Nanobody edits against an inhibitor I9 domain-containing protein

The target is an inhibitor I9 domain-containing protein from Pezizomycotina.

Target sequence: MPTYIVTCKDDASPEQVESAKQHAKDQGGKITHEYSLIKGFAVEYPNDAVQTLESHEHIQTVEADQEVRTQ

Starting nanobody, numbered sequentially along the chain: ELQLVESGGGLVQAGGSLTVSCAASGRKLSHFHQAWSRQAPGKERELVAGISHAGHTHYADTVKGRFTISRDNAKNTLYLQMNSLKPEDTAMYYCAAEPFSPSGGGDPHIYWGQGTQVTVSG

The predicted pose of the binder on its target:
């Protein structure tokens, strides 16, 4: 599964950020990192389902992790 | 490896404006999320503003509407524009960076600068 970088909305509460992470897990995603400096996380997520992340109420953006190299 | 150096701090009157900068070297800021934090004497360090590697910003309620975080990837420099400064904004301001791409070891690395002092009088 590709890795995506998820940024939550500026006004998202800690509980709303947790809700976004739980939504990602419920859709079959695996949280790989929780950021300290911004409201967001990295998640391995089904490419076919990325729209379900992008449409989430508390998610601002979803971006493919293009800096990840296979070798 | 990533090095962060803040500058631009100083003494400013209440109601005034100041821009602090964070020059990065060794690695590109576009590969990191960044933030500005501040610490006043006797207080805990407080996250003030954050910017994702892609440019999405977050602000603490205490500075929202007055401070603007930005990044110039070509100059590899992070900025904090501070307007309508208050004496309560007096603190040491630190820039910080965190890799946006998870490393295989799972060990998060947050890089910090040495800080730049901002003092608001009046």
């Amino acid at each position: 599964m590709p890795t995506y970088i998820v940024t939550c909305k500026d006004d998202a509460s800690p509980e709303q950020v947790e809700s976004a992470k739980q939504h990602a897990k419920d859709q079959g995603g695996k949280i790989t990192h929780e950021y300290s400096l911004i409201k967001g996380f990295a998640v391995e997520y089904p490419n076919d389902a990325v729209q379900t992340l992008e449409s989430h109420e508390h998610i601002q953006t979803v971006e493919a992790d293009q800096e990840v190299r296979t070798q | 490896e990533l090095q962060l150096v803040e500058s631009g701090g100083g003494l400013v009157q209440a109601g005034g404006s100041l821009t602090v900068s964070c020059a990065a070297s060794g690695r590109k800021l576009s590969h990191f999320h960044q933030a500005w934090s501040r610490q006043a004497p006797g207080k805990e360090r407080e996250l003030v503003a954050g910017i994702s590697h892609a440019g999405h910003t977050h602000y603490a309620d205490t500075v929202k509407g007055r401070f603007t975080i930005s990044r110039d990837n070509a100059k590899n420099t992070l900025y904090l524009q501070m307007n309508s400064l208050k004496p309560e904004d007096t603190a040491m301001y630190y820039c910080a960076a965190e890799p946006f791409s998870p490393s295989g070891g799972g060990d998060p690395h947050i890089y910090w600068g040495q800080g730049t002092q901002v003092t608001v009088s009046g």

All structures and binding effects described here are predicted by computation, not measured.

1. I110L, in the binder's CDR3, ranks about level with the starting design. Ile110 only grazes target Ser36 and Leu37, whereas leucine packs against both. The closer contact brings no computed advantage, and isoleucine stays.

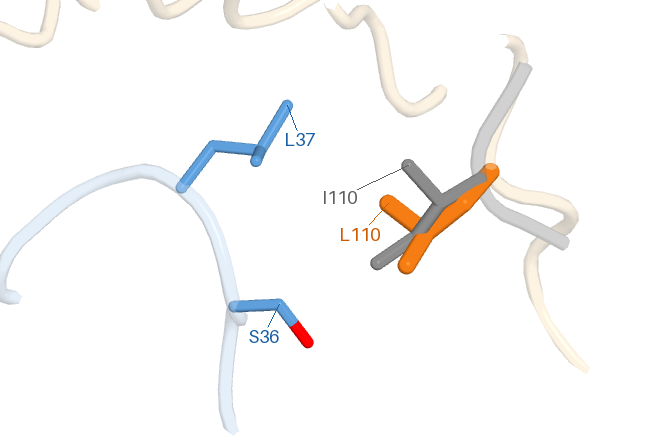
I110L beside target Ser36 and Leu37, with the old side chain in gray, the new one in orange and target residues in blue. In every panel, a dashed line is a polar contact in that particular model; a bond that most other predictions lack is treated as absent in the text.

2. G50Y, in CDR2, is computed to be unfavorable and is dropped. Gly50 lies just within reach of target Leu37 and Ile38. Tyrosine packs against Ile38, but the binder shifts: its His33 and Ser52 gain hydrogen bonds, while His53 loses its bond to target Glu63 and His56 leaves target Thr61. The original pose probably lacks room for the ring.

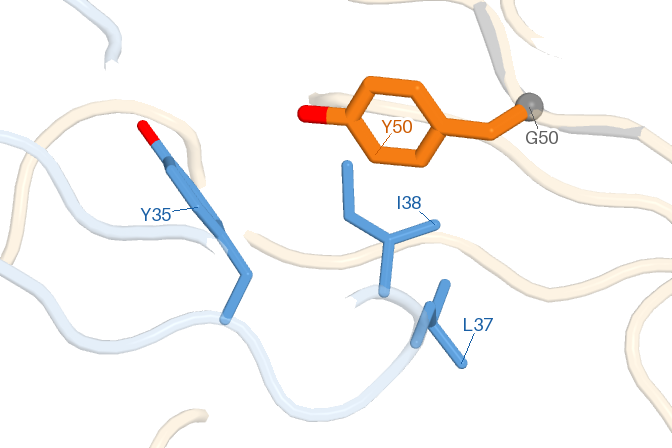
G50Y near target Tyr35, Leu37 and Ile38, with the old binder laid onto the new pose.

3. S101G, in CDR3, ranks lower, so serine stays. Ser101 hydrogen-bonds to target Asp65; glycine makes a backbone bond to target Tyr35 instead, and binder His58 loses its bond to the backbone of target Cys8. Removing the hydroxyl may both cost a polar anchor and loosen the loop.

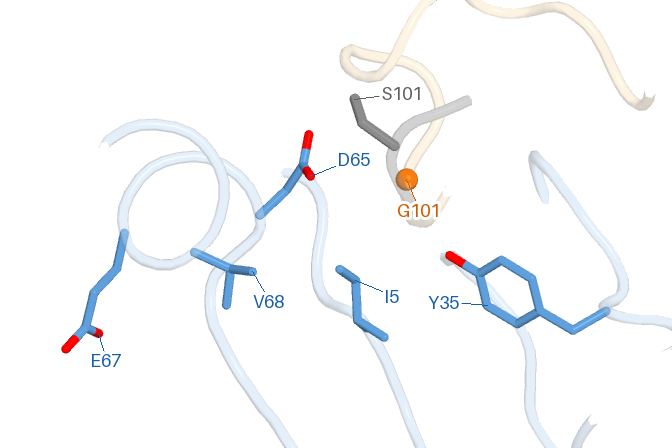
S101G with target Tyr35, Asp65 and nearby residues.

4. A35M, in CDR1, is computed to be unfavorable and is set aside. Ala35 rests against target Leu37. Methionine gives no reliable pose, so crowding by the longer side chain is plausible but cannot be confirmed from contacts.

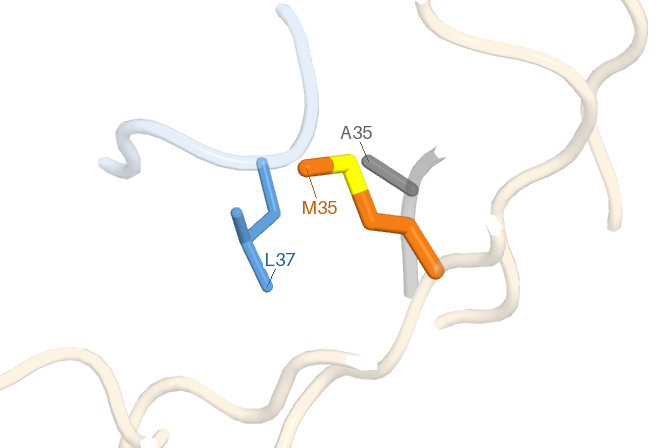
A35M beside target Leu37.

5. With H53N, in CDR2, the design ranks lower. His53 lies against target Ile5 and Glu63 and hydrogen-bonds to the glutamate, while asparagine only brushes Glu63. The smaller amide appears to lack the necessary reach, and histidine is retained.

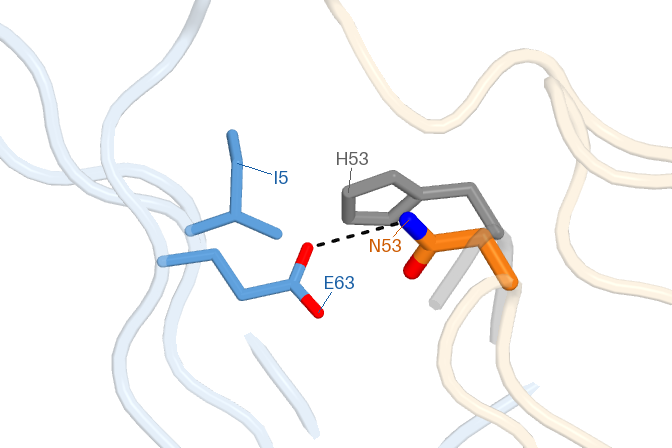
H53N with target Ile5 and Glu63.

6. H56I, in CDR2, ranks higher and gives the best design so far. Isoleucine preserves histidine's packing against target Gln60 and Thr61 and adds Thr7; its branched, nonpolar side chain may suit the threonine methyl groups. Binder His58 also gains contact with target Ile38 and a hydrogen bond to the backbone of target Lys39.

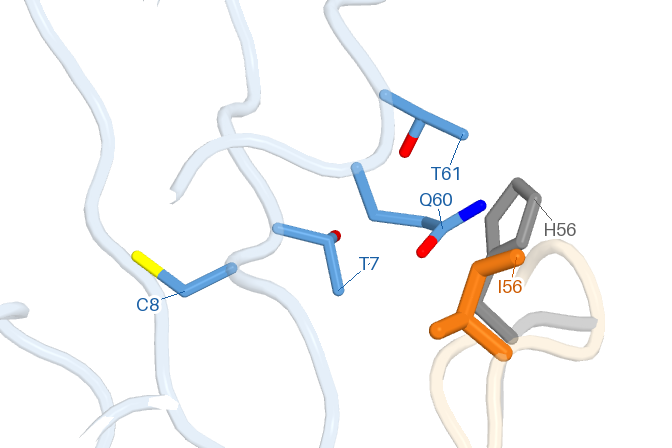
H56I among target Thr7, Cys8, Gln60 and Thr61.

7. F100A, in CDR3, is computed to be favorable and is carried forward with H56I. Alanine gives up the ring's contacts with target Ile5 and Val68 but keeps the backbone hydrogen bond to target Tyr35. Binder His53 now reaches Val68, and binder His31 bonds to the backbone of target Gln71. Removing the ring may let these neighboring loops settle closer.

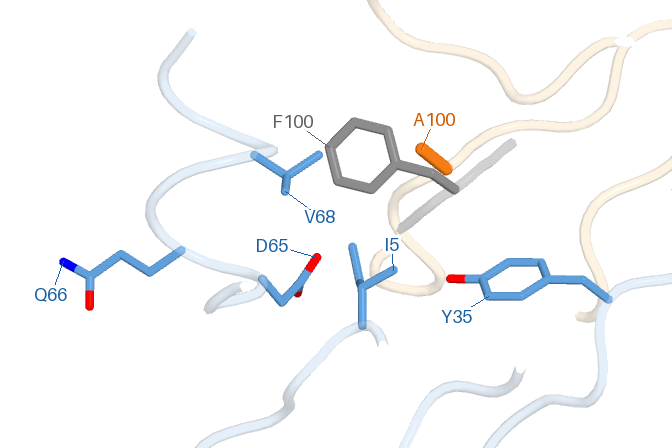
F100A with target Ile5, Tyr35, Val68 and nearby residues.

8. H53Y makes no appreciable difference to the ranking and is not adopted. Tyrosine keeps histidine's hydrogen bond to target Glu63 and its contact with Val68, and adds packing against Ile5 and Glu63. Together with the asparagine result, this suggests that a ring able to reach and bond to Glu63 is enough.

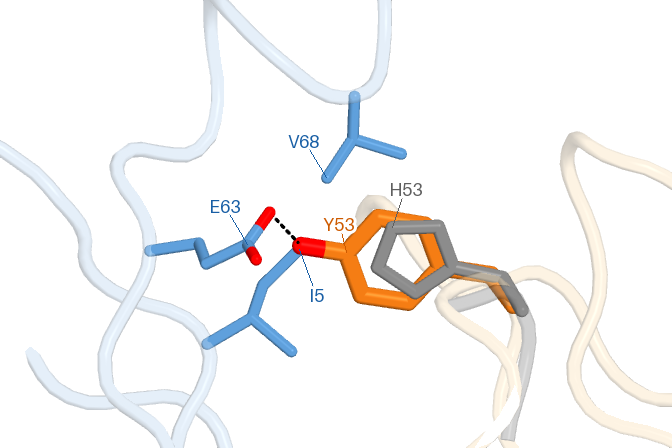
H53Y beside target Ile5, Glu63 and Val68.

9. S52W, in CDR2, ranks far lower than the best design so far and is discarded. Ser52 makes only glancing contact with target Thr7 and Ile38. Tryptophan packs against those residues, Ile5 and Tyr35, and hydrogen-bonds to target Glu63, while binder Ile56 loses Thr7. The added contacts do not explain so large a drop; strain from fitting the bulky ring might.

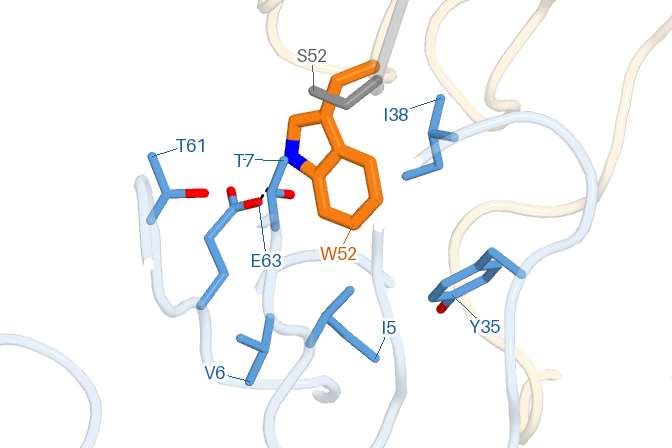
S52W among target residues including Ile5, Thr7, Tyr35, Ile38 and Glu63.

10. A35Y is computed to be strongly unfavorable, and alanine stays. As with methionine, the binder cannot be placed with confidence. Both results suggest that the space beside target Leu37, where alanine packs, admits only a small side chain.

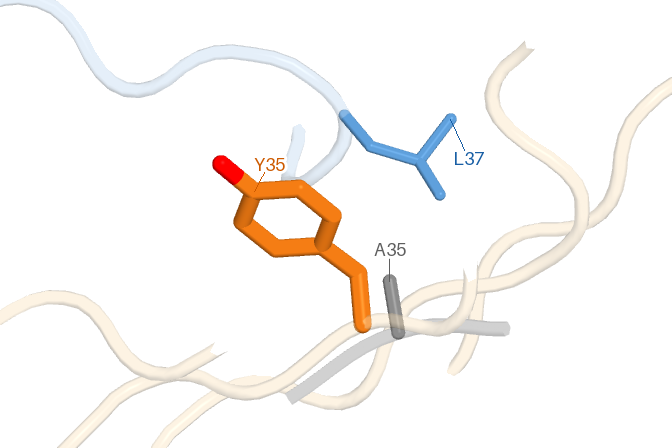
A35Y next to target Leu37.

11. Y59R, in CDR2, is computed to be roughly neutral, so tyrosine remains. Either residue hydrogen-bonds to target Asp10 through its backbone, and arginine adds a salt bridge. Binder framework residue Lys64 already pairs with Asp10, which may leave little for another positive charge to gain.

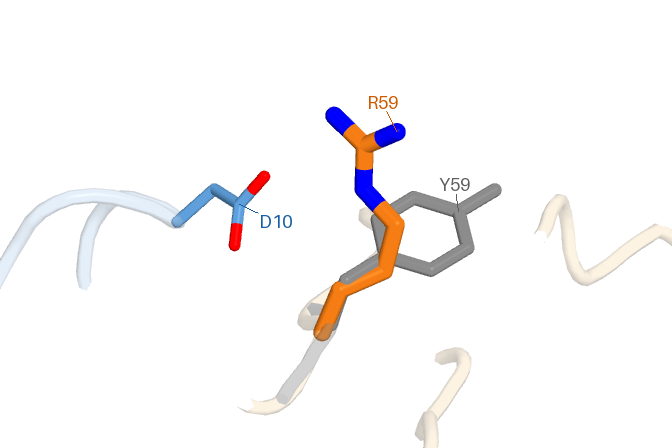
Y59R beside target Asp10.

12. H33I, in the binder's CDR1, ranks lower and is dropped. Isoleucine packs against target Tyr35 and Ile38 just as histidine does, and binder Glu98 even gains a hydrogen bond to the target's own His33. These contacts do not account for the decline.

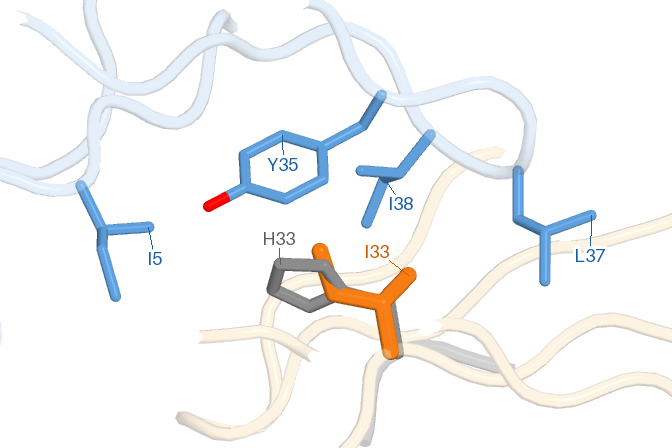
Binder edit H33I with target Ile5, Tyr35, Leu37 and Ile38.

13. G50P is computed to be unfavorable, leaving glycine in place. Proline, like glycine, scarcely meets target Leu37 and Ile38, but binder Tyr59 loses its backbone bond to target Asp10. As with tyrosine at position 50, the cost may come from disturbing the rest of CDR2.

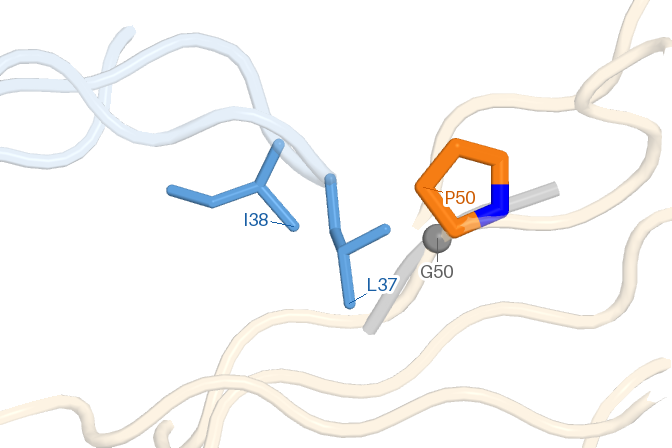
G50P near target Leu37 and Ile38.

14. H58Q, in CDR2, ranks higher and joins H56I and F100A in the best design so far. Both side chains hydrogen-bond to the backbone of target Cys8 and Lys39 and pack against Asp10, Ile38 and Lys39. The unchanged contacts leave the gain unexplained, although the flexible amide may form those bonds with better geometry.

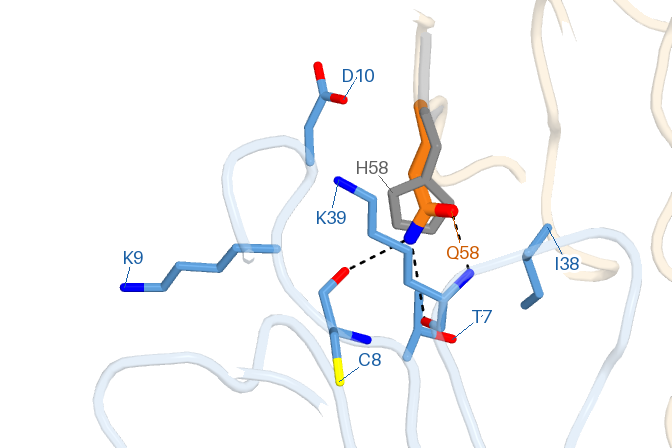
H58Q among target residues including Cys8, Asp10, Ile38 and Lys39.

15. With E98Q, in CDR3, the design ranks lower, so glutamate is kept. Glu98 lies along target Tyr35, Ser36 and Leu37 and hydrogen-bonds to the backbone of Ser36 and Leu37. Glutamine loses the Leu37 bond and the packing against Ser36. A carboxylate accepts hydrogen bonds at both oxygens, which probably suits consecutive backbone NH groups better than an amide does.

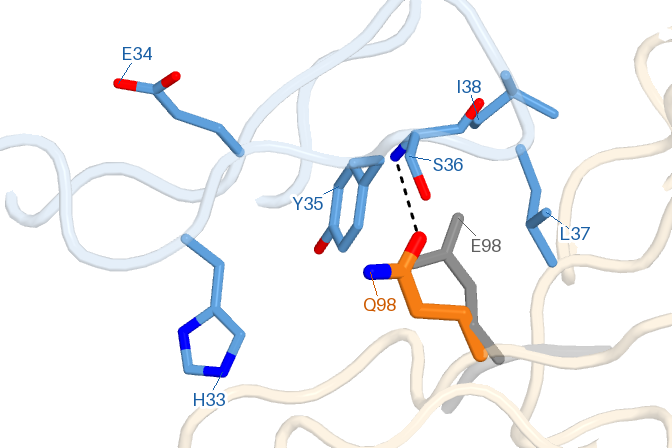
E98Q along the target segment from His33 to Ile38.

16. H31Y, in CDR1, ranks about the same as the best design so far and is not taken up. Histidine's hydrogen bond to the backbone of target Gln71 gives way to tyrosine packing against target Val68 and Gln71, apparently an even exchange.

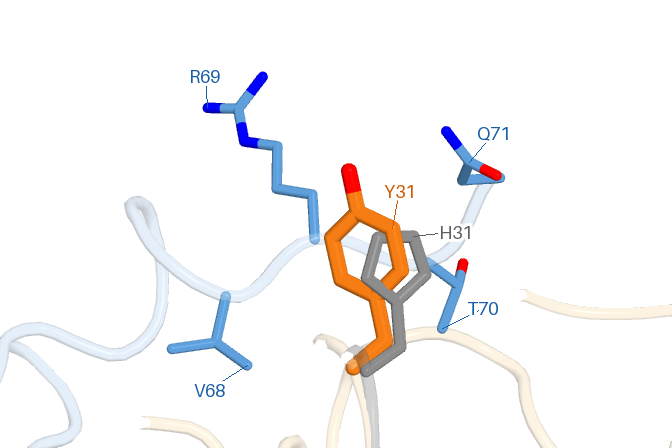
H31Y with target Val68, Arg69, Thr70 and Gln71.

17. Q58R is computed to be unfavorable, and glutamine stays. Arginine loses the hydrogen bonds to the target backbone at Cys8 and Lys39, keeps packing only against Lys39, and brings its positive charge close to that lysine. Binder Lys64 also loses its salt bridge to target Asp10. Repulsion and the missing bonds probably both contribute.

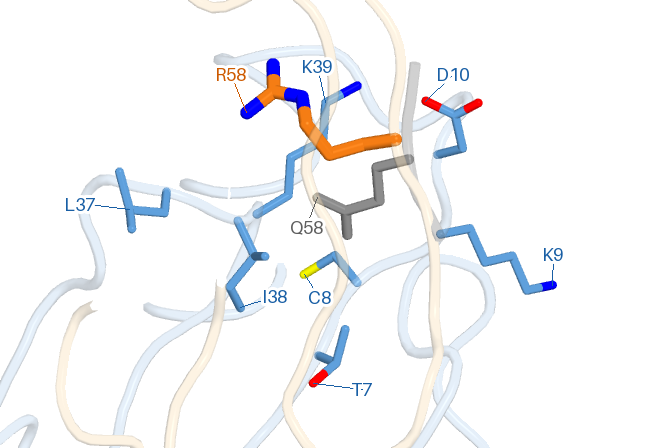
Q58R with target Cys8, Asp10, Lys39 and nearby residues.

18. G104H, in CDR3, leaves the ranking essentially unchanged and is not kept. Gly104 skims target Arg69, whereas histidine finds no stable partner. Binder His53 gains contact with target Ile5, but binder His31, Pro102 and Ser103 lose contacts with target Gln71, Ala42 and Asp65, respectively. The interface seems to tolerate this rearrangement.

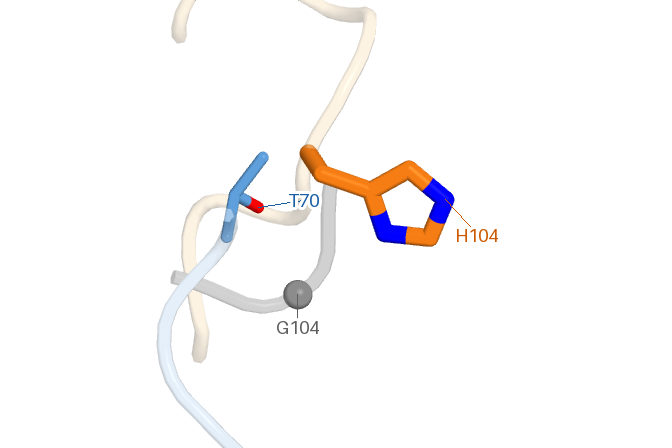
G104H near target Thr70, with the old binder laid onto the new pose.

The best design overall is H56I/H58Q/F100A. It ranks far higher than the starting nanobody, and its interface is predicted with confidence.

Final sequence: ELQLVESGGGLVQAGGSLTVSCAASGRKLSHFHQAWSRQAPGKERELVAGISHAGITQYADTVKGRFTISRDNAKNTLYLQMNSLKPEDTAMYYCAAEPASPSGGGDPHIYWGQGTQVTVSG

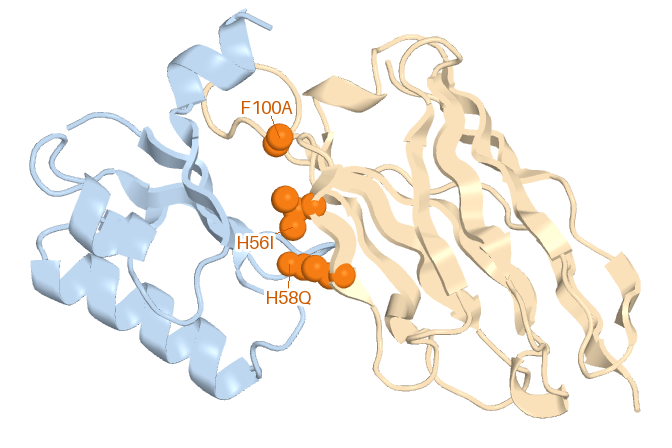
The whole final complex, with the target in pale blue, the binder in pale orange and the H56I/H58Q/F100A side chains as orange spheres.

The predictions favor a binder that fits closely around the target loop from Tyr35 to Lys39. Binder Ala35, Leu47, Ala96 and Ile110 surround target Leu37, while binder His33, preferred over isoleucine, covers target Tyr35 and Ile38. Polar side chains should satisfy the target's exposed backbone: glutamate at binder position 98 for Ser36 and Leu37, and neutral glutamine at 58 for Cys8 and Lys39.

Around this core, the predictions favor isoleucine at binder position 56 against target Thr7 and Thr61, histidine or tyrosine at 53 to reach target Glu63, alanine over phenylalanine at 100, and serine at 101 for target Asp65. They disfavor large side chains at binder positions 35 and 52, tyrosine or proline in place of Gly50, and a positive charge at 58 beside target Lys39. The edits tried at 31, 59, 104 and 110 change little, and extra contacts alone do not ensure stronger predicted binding.